# Nanobody variants against ribosome-binding factor A

The target is bacterial ribosome-binding factor A.

Target sequence: MSYKRSDRVADVIKEEVASMILHGDIKDPRIGFVTITRVELTPDLKEAKVFFSQIGSAEDKAKSRNGLNHASGYVRRALAKRLDLRHIPNVSFVFDDSLEYADHIEKVIKEMKEGGGR

Starting nanobody, numbered sequentially rather than by an antibody scheme: QVQLVESGGGMVQPGGSLRLSCAASGFTFSDYNMSWVRRAPGKGPEWVSVINQDGSKKSYADSVEGRFTISRDNAKNTLYLQMNSLKPEDTALYYCARFILVITPMYFDYWGQGTQVTVSS

All structures and binding effects here are computed, and would need to be confirmed by experiment.

## Step 1: N33V, N52Y and F99V

Together, N33V, N52Y and F99V are predicted to be harmful. The original residues, one from each CDR, converge on target F33, and binder F99 also reaches target V34. The variant has no reliable pose, so disrupted packing around that ring is only an inference.

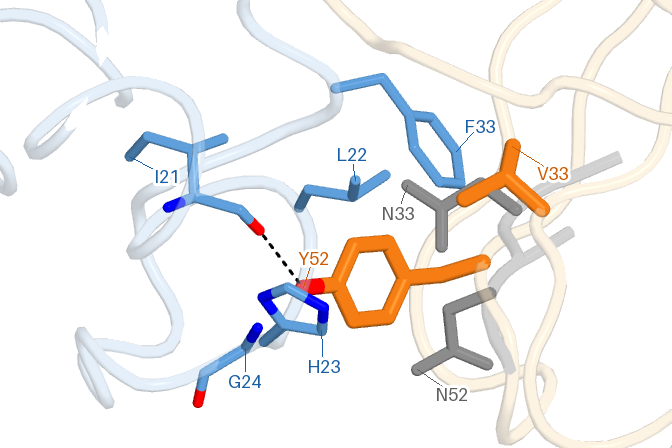
N52Y and N33V near target L22 and F33, with old side chains gray, new ones orange and target residues blue. Dashes in these pictures mark polar contacts in a single prediction; some don't hold up in repeat predictions, and the text doesn't count them.

## Step 2: N52L and D109E

Pairing N52L with D109E is predicted to be harmful. Binder N52 rests against target F33, while binder D109 only grazes target R118. Leucine might seem a natural partner for a phenyl ring, but the variant cannot be placed well enough to show what either swap does.

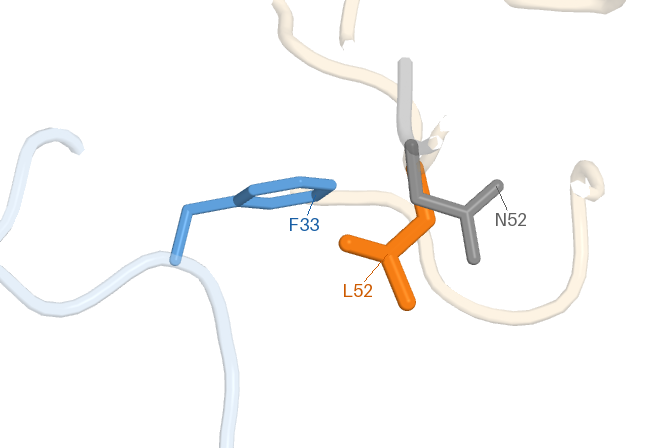
N52L beside target F33.

## Step 3: L101V and I103G

The CDR3 swaps L101V and I103G are predicted to be helpful, and both enter the parent sequence. Valine keeps leucine's contacts with target I21 and L22 and adds A18. Glycine gives up isoleucine's contact with target T37, yet both positions retain their backbone hydrogen bonds to target I36. Smaller side chains may let the loop sit more comfortably along that strand.

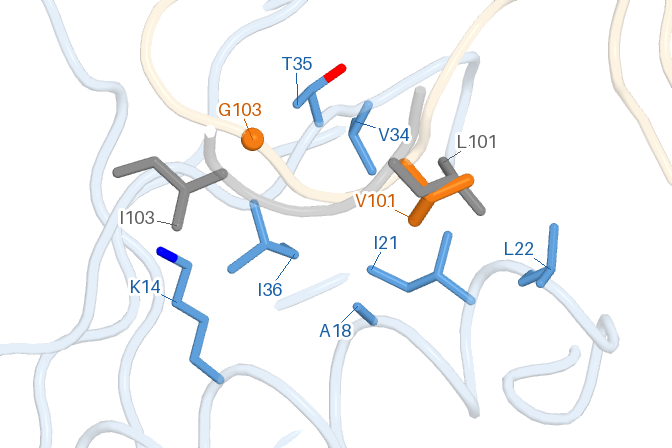
L101V and I103G with target A18, I21, L22 and I36.

## Step 4: K57W, Y107L and Y110A

For K57W, Y107L and Y110A, the predicted effect is very harmful. In the parent sequence, K57 hydrogen-bonds to the backbone of target I31, and Y110 lies against target R118. Binder Y107 nestles among target T35, Q54, I55, Y101 and H104 and hydrogen-bonds to S53, which a leucine side chain cannot do. With no dependable model of the variant, the damage cannot be traced to one swap.

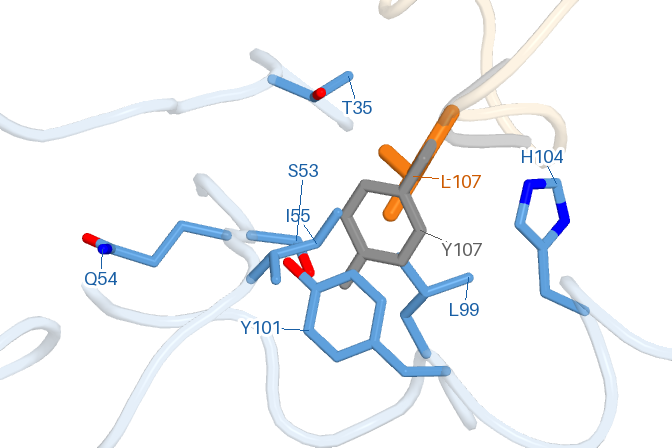
Y107L among target T35, S53, I55, Y101 and H104.

## Step 5: P105M, F108I and Y110W

Combining P105M, F108I and Y110W is predicted to be strongly harmful. Beforehand, binder P105 meets target H104, F108 covers target I55 and I105, and Y110 leans on target R118. Replacing a proline and reshaping two aromatics could unsettle CDR3, though no trustworthy pose emerges to confirm it.

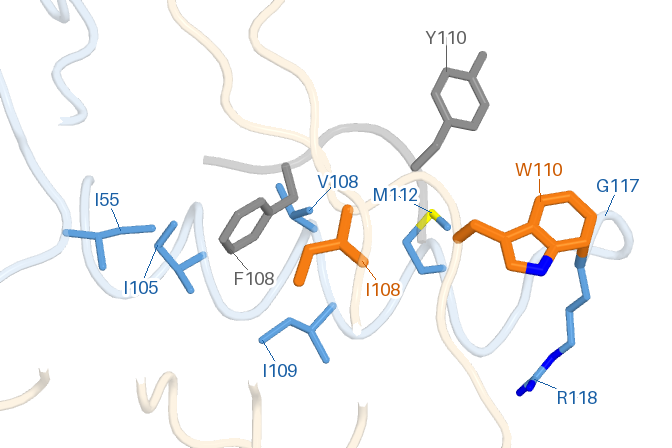
F108I and Y110W with target I55, I105 and R118.

## Step 6: V102T and P105T

V102T and P105T are predicted to be helpful and are carried forward. Binder V102 gives up its packing against target K14 and A18, and binder P105 its packing and backbone hydrogen bond with target H104. Both threonines merely brush the target around T35, so their own contacts do not explain the gain.

The whole binder shifts, however. Its P45 trades target I105 for K110, its D62 reaches target S57, and its M106 meets target T35, while its N33 and Q53 lose their hold on target F33 and L22, respectively. The benefit may come from this new seating.

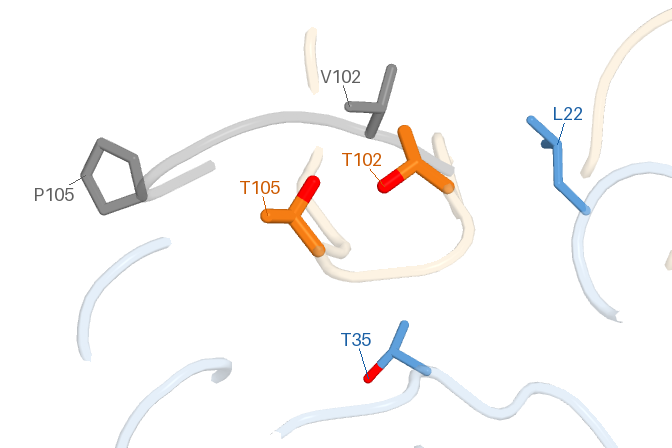
V102T and P105T near target L22 and T35, with the old binder laid onto the new pose.

## Step 7: S59Y and T102L

S59Y with T102L is predicted to be very harmful. Binder S59 touches target F33 and hydrogen-bonds to D60; tyrosine spreads over target G32, F33 and D60 without that bond. Binder L102 stays as peripheral as the threonine, and binder K57 slips off target F33. Trading a polar partner of the aspartate for bulk plausibly contributes.

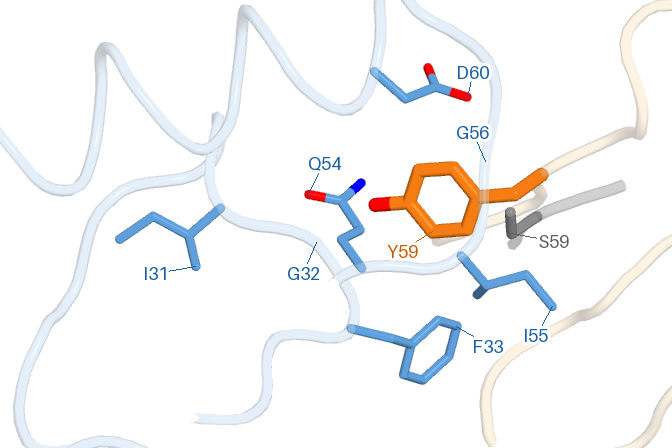
S59Y beside target G32, F33 and D60.

## Step 8: G103Y and F108M

The prediction for G103Y and F108M is a harmful one. Tyrosine reaches target A18, S19 and L22, but glycine's backbone bond to target I36 disappears. At binder position 108, contact moves from target I109 to V108, and binder M106 exchanges target Q54 and I105 for I55. The added packing apparently fails to repay these losses.

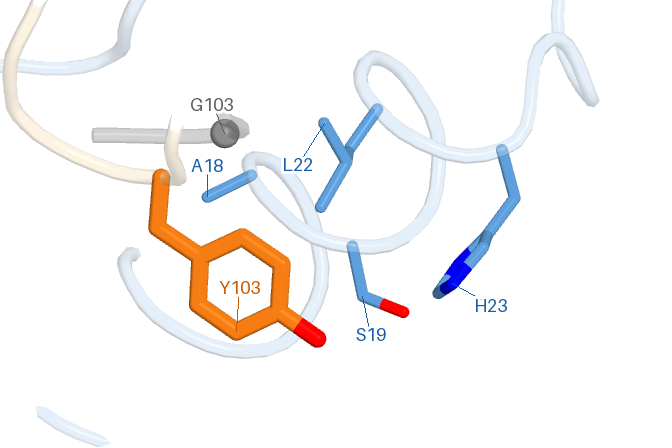
G103Y with target A18, S19 and L22.

## Step 9: N52Q, K57V and Y110A

As a set, N52Q, K57V and Y110A are predicted to be severely harmful. Both new CDR2 residues still touch target F33, but valine cannot reproduce lysine's hydrogen bond to the target I31 backbone. Alanine gives up tyrosine's contact with target G117. Binder S59 also leaves target F33, and binder R39 approaches the similarly positive target K113, so several costs may add up.

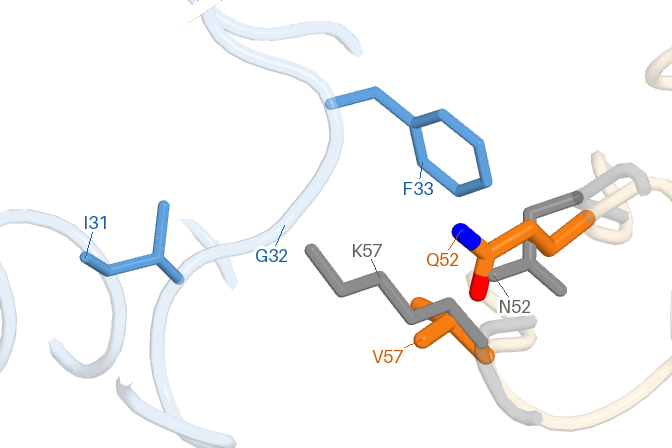
K57V and N52Q near target I31, G32 and F33.

## Step 10: N52F and Y107W

The swaps N52F and Y107W are predicted to be very harmful. Each keeps its partner, target F33 and V108 respectively. Binder K57 loses its contact with target F33, although other contacts form elsewhere. Crowding in CDR2 is possible, but the contacts do not account for so large a drop.

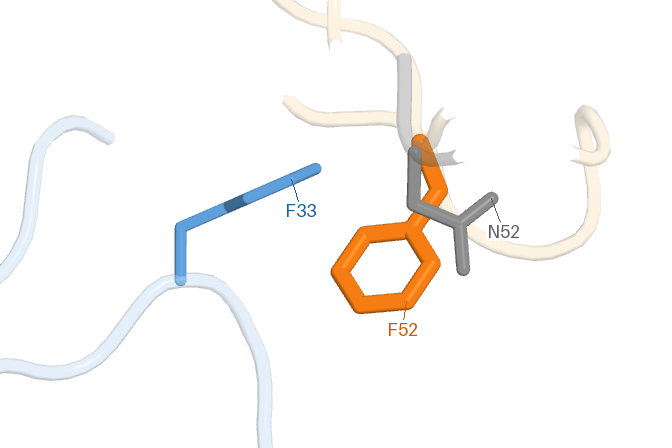
N52F next to target F33.

## Step 11: N33Y, V101L and G103A

N33Y, V101L and G103A are predicted to be harmless but bring no clear gain, so the parent sequence stands. Binder positions 33 and 101 go from marginal contact to resting on target F33. Alanine preserves the backbone bond to target I36 and adds A18, and the CDR3 backbone gains hydrogen bonds to target T35. A busier interface is not necessarily a better one.

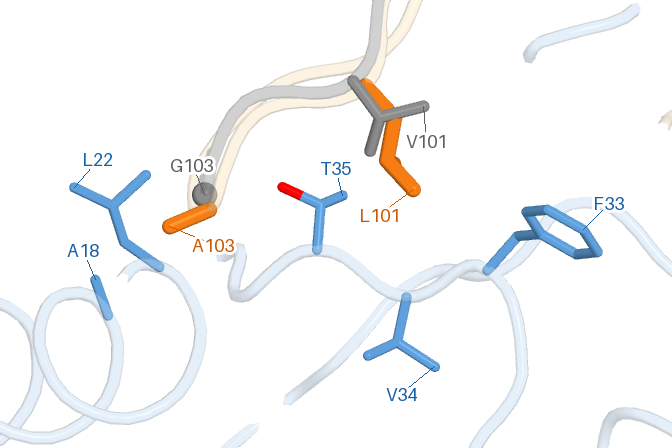
G103A and V101L with target A18, F33 and T35.

## Step 12: N33H, F99L and G103A

A strongly harmful effect is predicted for N33H, F99L and G103A. Histidine settles against target F33, leucine keeps phenylalanine's contact with target I55, and alanine adds target A18 and L22 while holding the I36 bond. Binder M106 moves from target I105 to I55. Since G103A is tolerated in step 11, suspicion falls on the other swaps or on the combination.

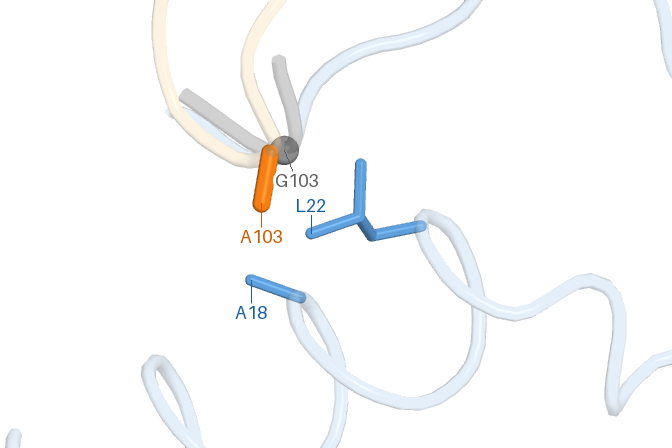
G103A beside target A18 and L22.

## Step 13: K57T and M106S

Introducing K57T and M106S is predicted to be very harmful. Threonine stays on target F33 but lacks lysine's bond to target I31. Serine makes a backbone hydrogen bond to target H104 in place of methionine's packing across target T35, Q54 and I105. Binder W111 also loses its backbone bond to target G117. Both new side chains may simply be too short.

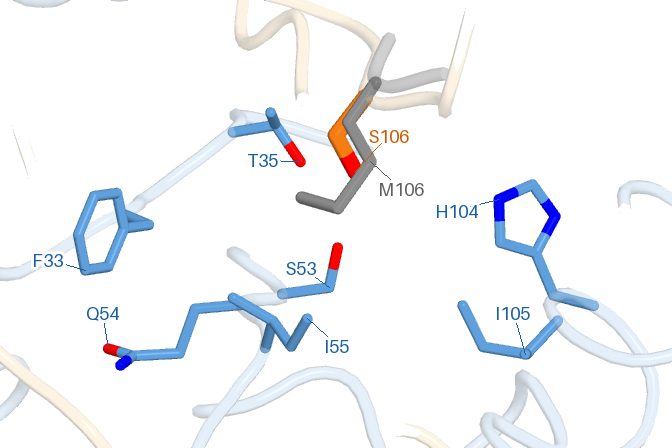
M106S among target T35, Q54, H104 and I105.

## Step 14: N52Y and T104S

N52Y and T104S together are predicted to be highly harmful. Binder N52 sits against target F33, whereas binder T104 only skims target K14, A18, T35 and I36. The variant yields no credible pose. Earlier losses involving position 52 point toward the tyrosine, without clearing the serine.

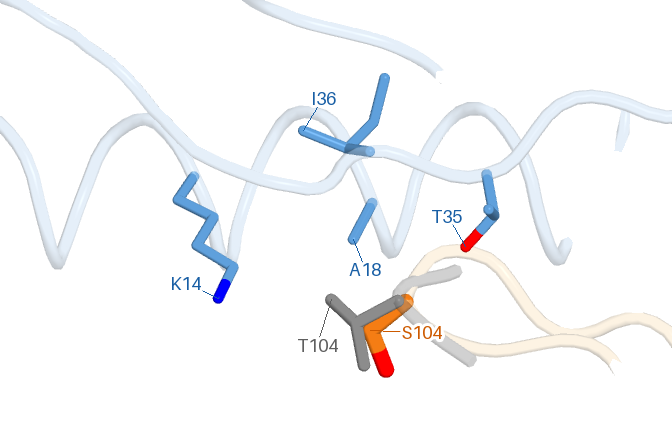
T104S near target K14, A18, T35 and I36.

## Step 15: T102Y and T105Y

With T102Y and T105Y, the predicted result is very harmful. Both threonines lie lightly against the target near T35. Such light contact need not mean there is room for aromatic rings, though the variant's placement is too uncertain to show a clash.

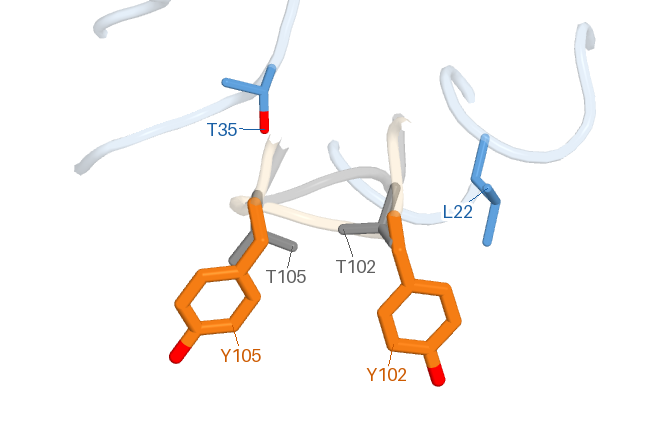
T105Y and T102Y near target L22 and T35.

## Step 16: S59N and M106H

The pair S59N and M106H is predicted to be harmful. Asparagine touches target F33 and D60, but hydrogen-bonds to the target I55 backbone instead of D60. Histidine keeps target T35 and bonds to target Y101 while giving up Q54 and I105. Binder W111 again loses its bond to target G117. The new hydrogen bonds seem a poor exchange.

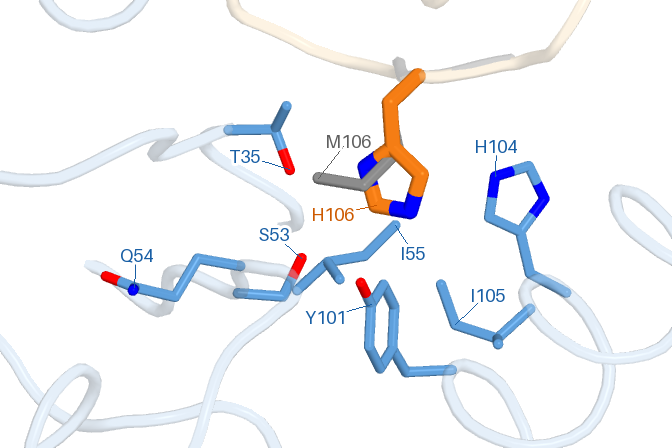
M106H with target T35, Q54, Y101 and I105.

## Step 17: S59R, V101L and Y110S

S59R, V101L and Y110S are predicted to be helpful, and all three join the parent sequence. Arginine keeps contact with target F33 and replaces serine's hydrogen bond to target D60 with a salt bridge. Leucine lies against target F33 and T35, where valine made only glancing contacts, while binder S110 largely lets go of target G117. The charge pair is an attractive explanation, since neither tyrosine nor asparagine offers it, but no variant isolates it.

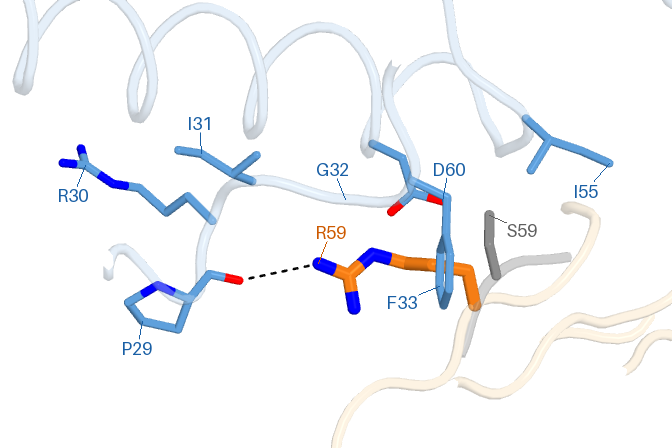
S59R beside target F33 and D60.

## Step 18: N33Q and G103R

Adding N33Q and G103R is predicted to be very harmful. Glutamine makes fuller contact with target F33 than asparagine does. Arginine reaches target A18, S19 and L22, its backbone keeping the bond to target I36 and adding one to T35. These gains do not explain the loss, though a large charged group may be costly against that mostly nonpolar patch.

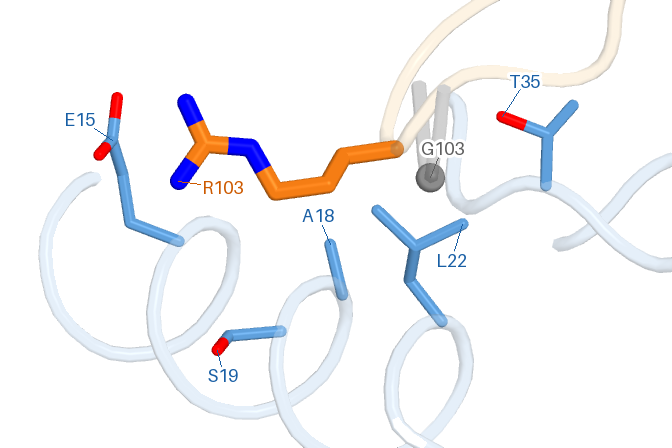
G103R with target A18, S19, L22 and T35.

## The best design

The step 17 variant is the best overall, carrying S59R, V102T, I103G, P105T and Y110S, with position 101 back to leucine. It is predicted to be far better than the start, and its interface is modelled with moderate confidence.

Final sequence: QVQLVESGGGMVQPGGSLRLSCAASGFTFSDYNMSWVRRAPGKGPEWVSVINQDGSKKRYADSVEGRFTISRDNAKNTLYLQMNSLKPEDTALYYCARFILTGTTMYFDSWGQGTQVTVSS

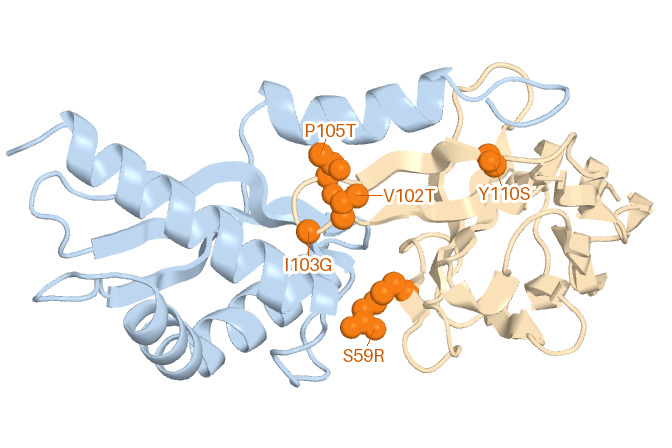
The whole final complex, with the target pale blue, the binder pale orange and side chains that differ from the start as orange spheres.

## What this target wants from a binder

The predictions favor surrounding target F33 with binder V50, N52, K57, R59, F99 and L101. Within that group they prefer a compact asparagine at 52, phenylalanine at 99, lysine at 57 to reach the target I31 backbone, and arginine at 59 to pair with target D60.

In CDR3, they favor threonines at 102 and 105 and a small residue at 103, glycine or perhaps alanine, whose backbone pairs with target I36. The target surface from I105 to M112 takes hydrophobic partners: flexible M106, aromatic Y107 and F108, and framework V37, P45 and W111. Binder W47 covers target I55, while binder position 110 can do without a ring.

The swaps to avoid appear to be those that add much bulk at binder positions 52, 102, 103 or 105, shorten 57 or 106, or replace the aromatics at 99, 107 and 108. Because every step changes several residues, each of these preferences is an inference from combinations.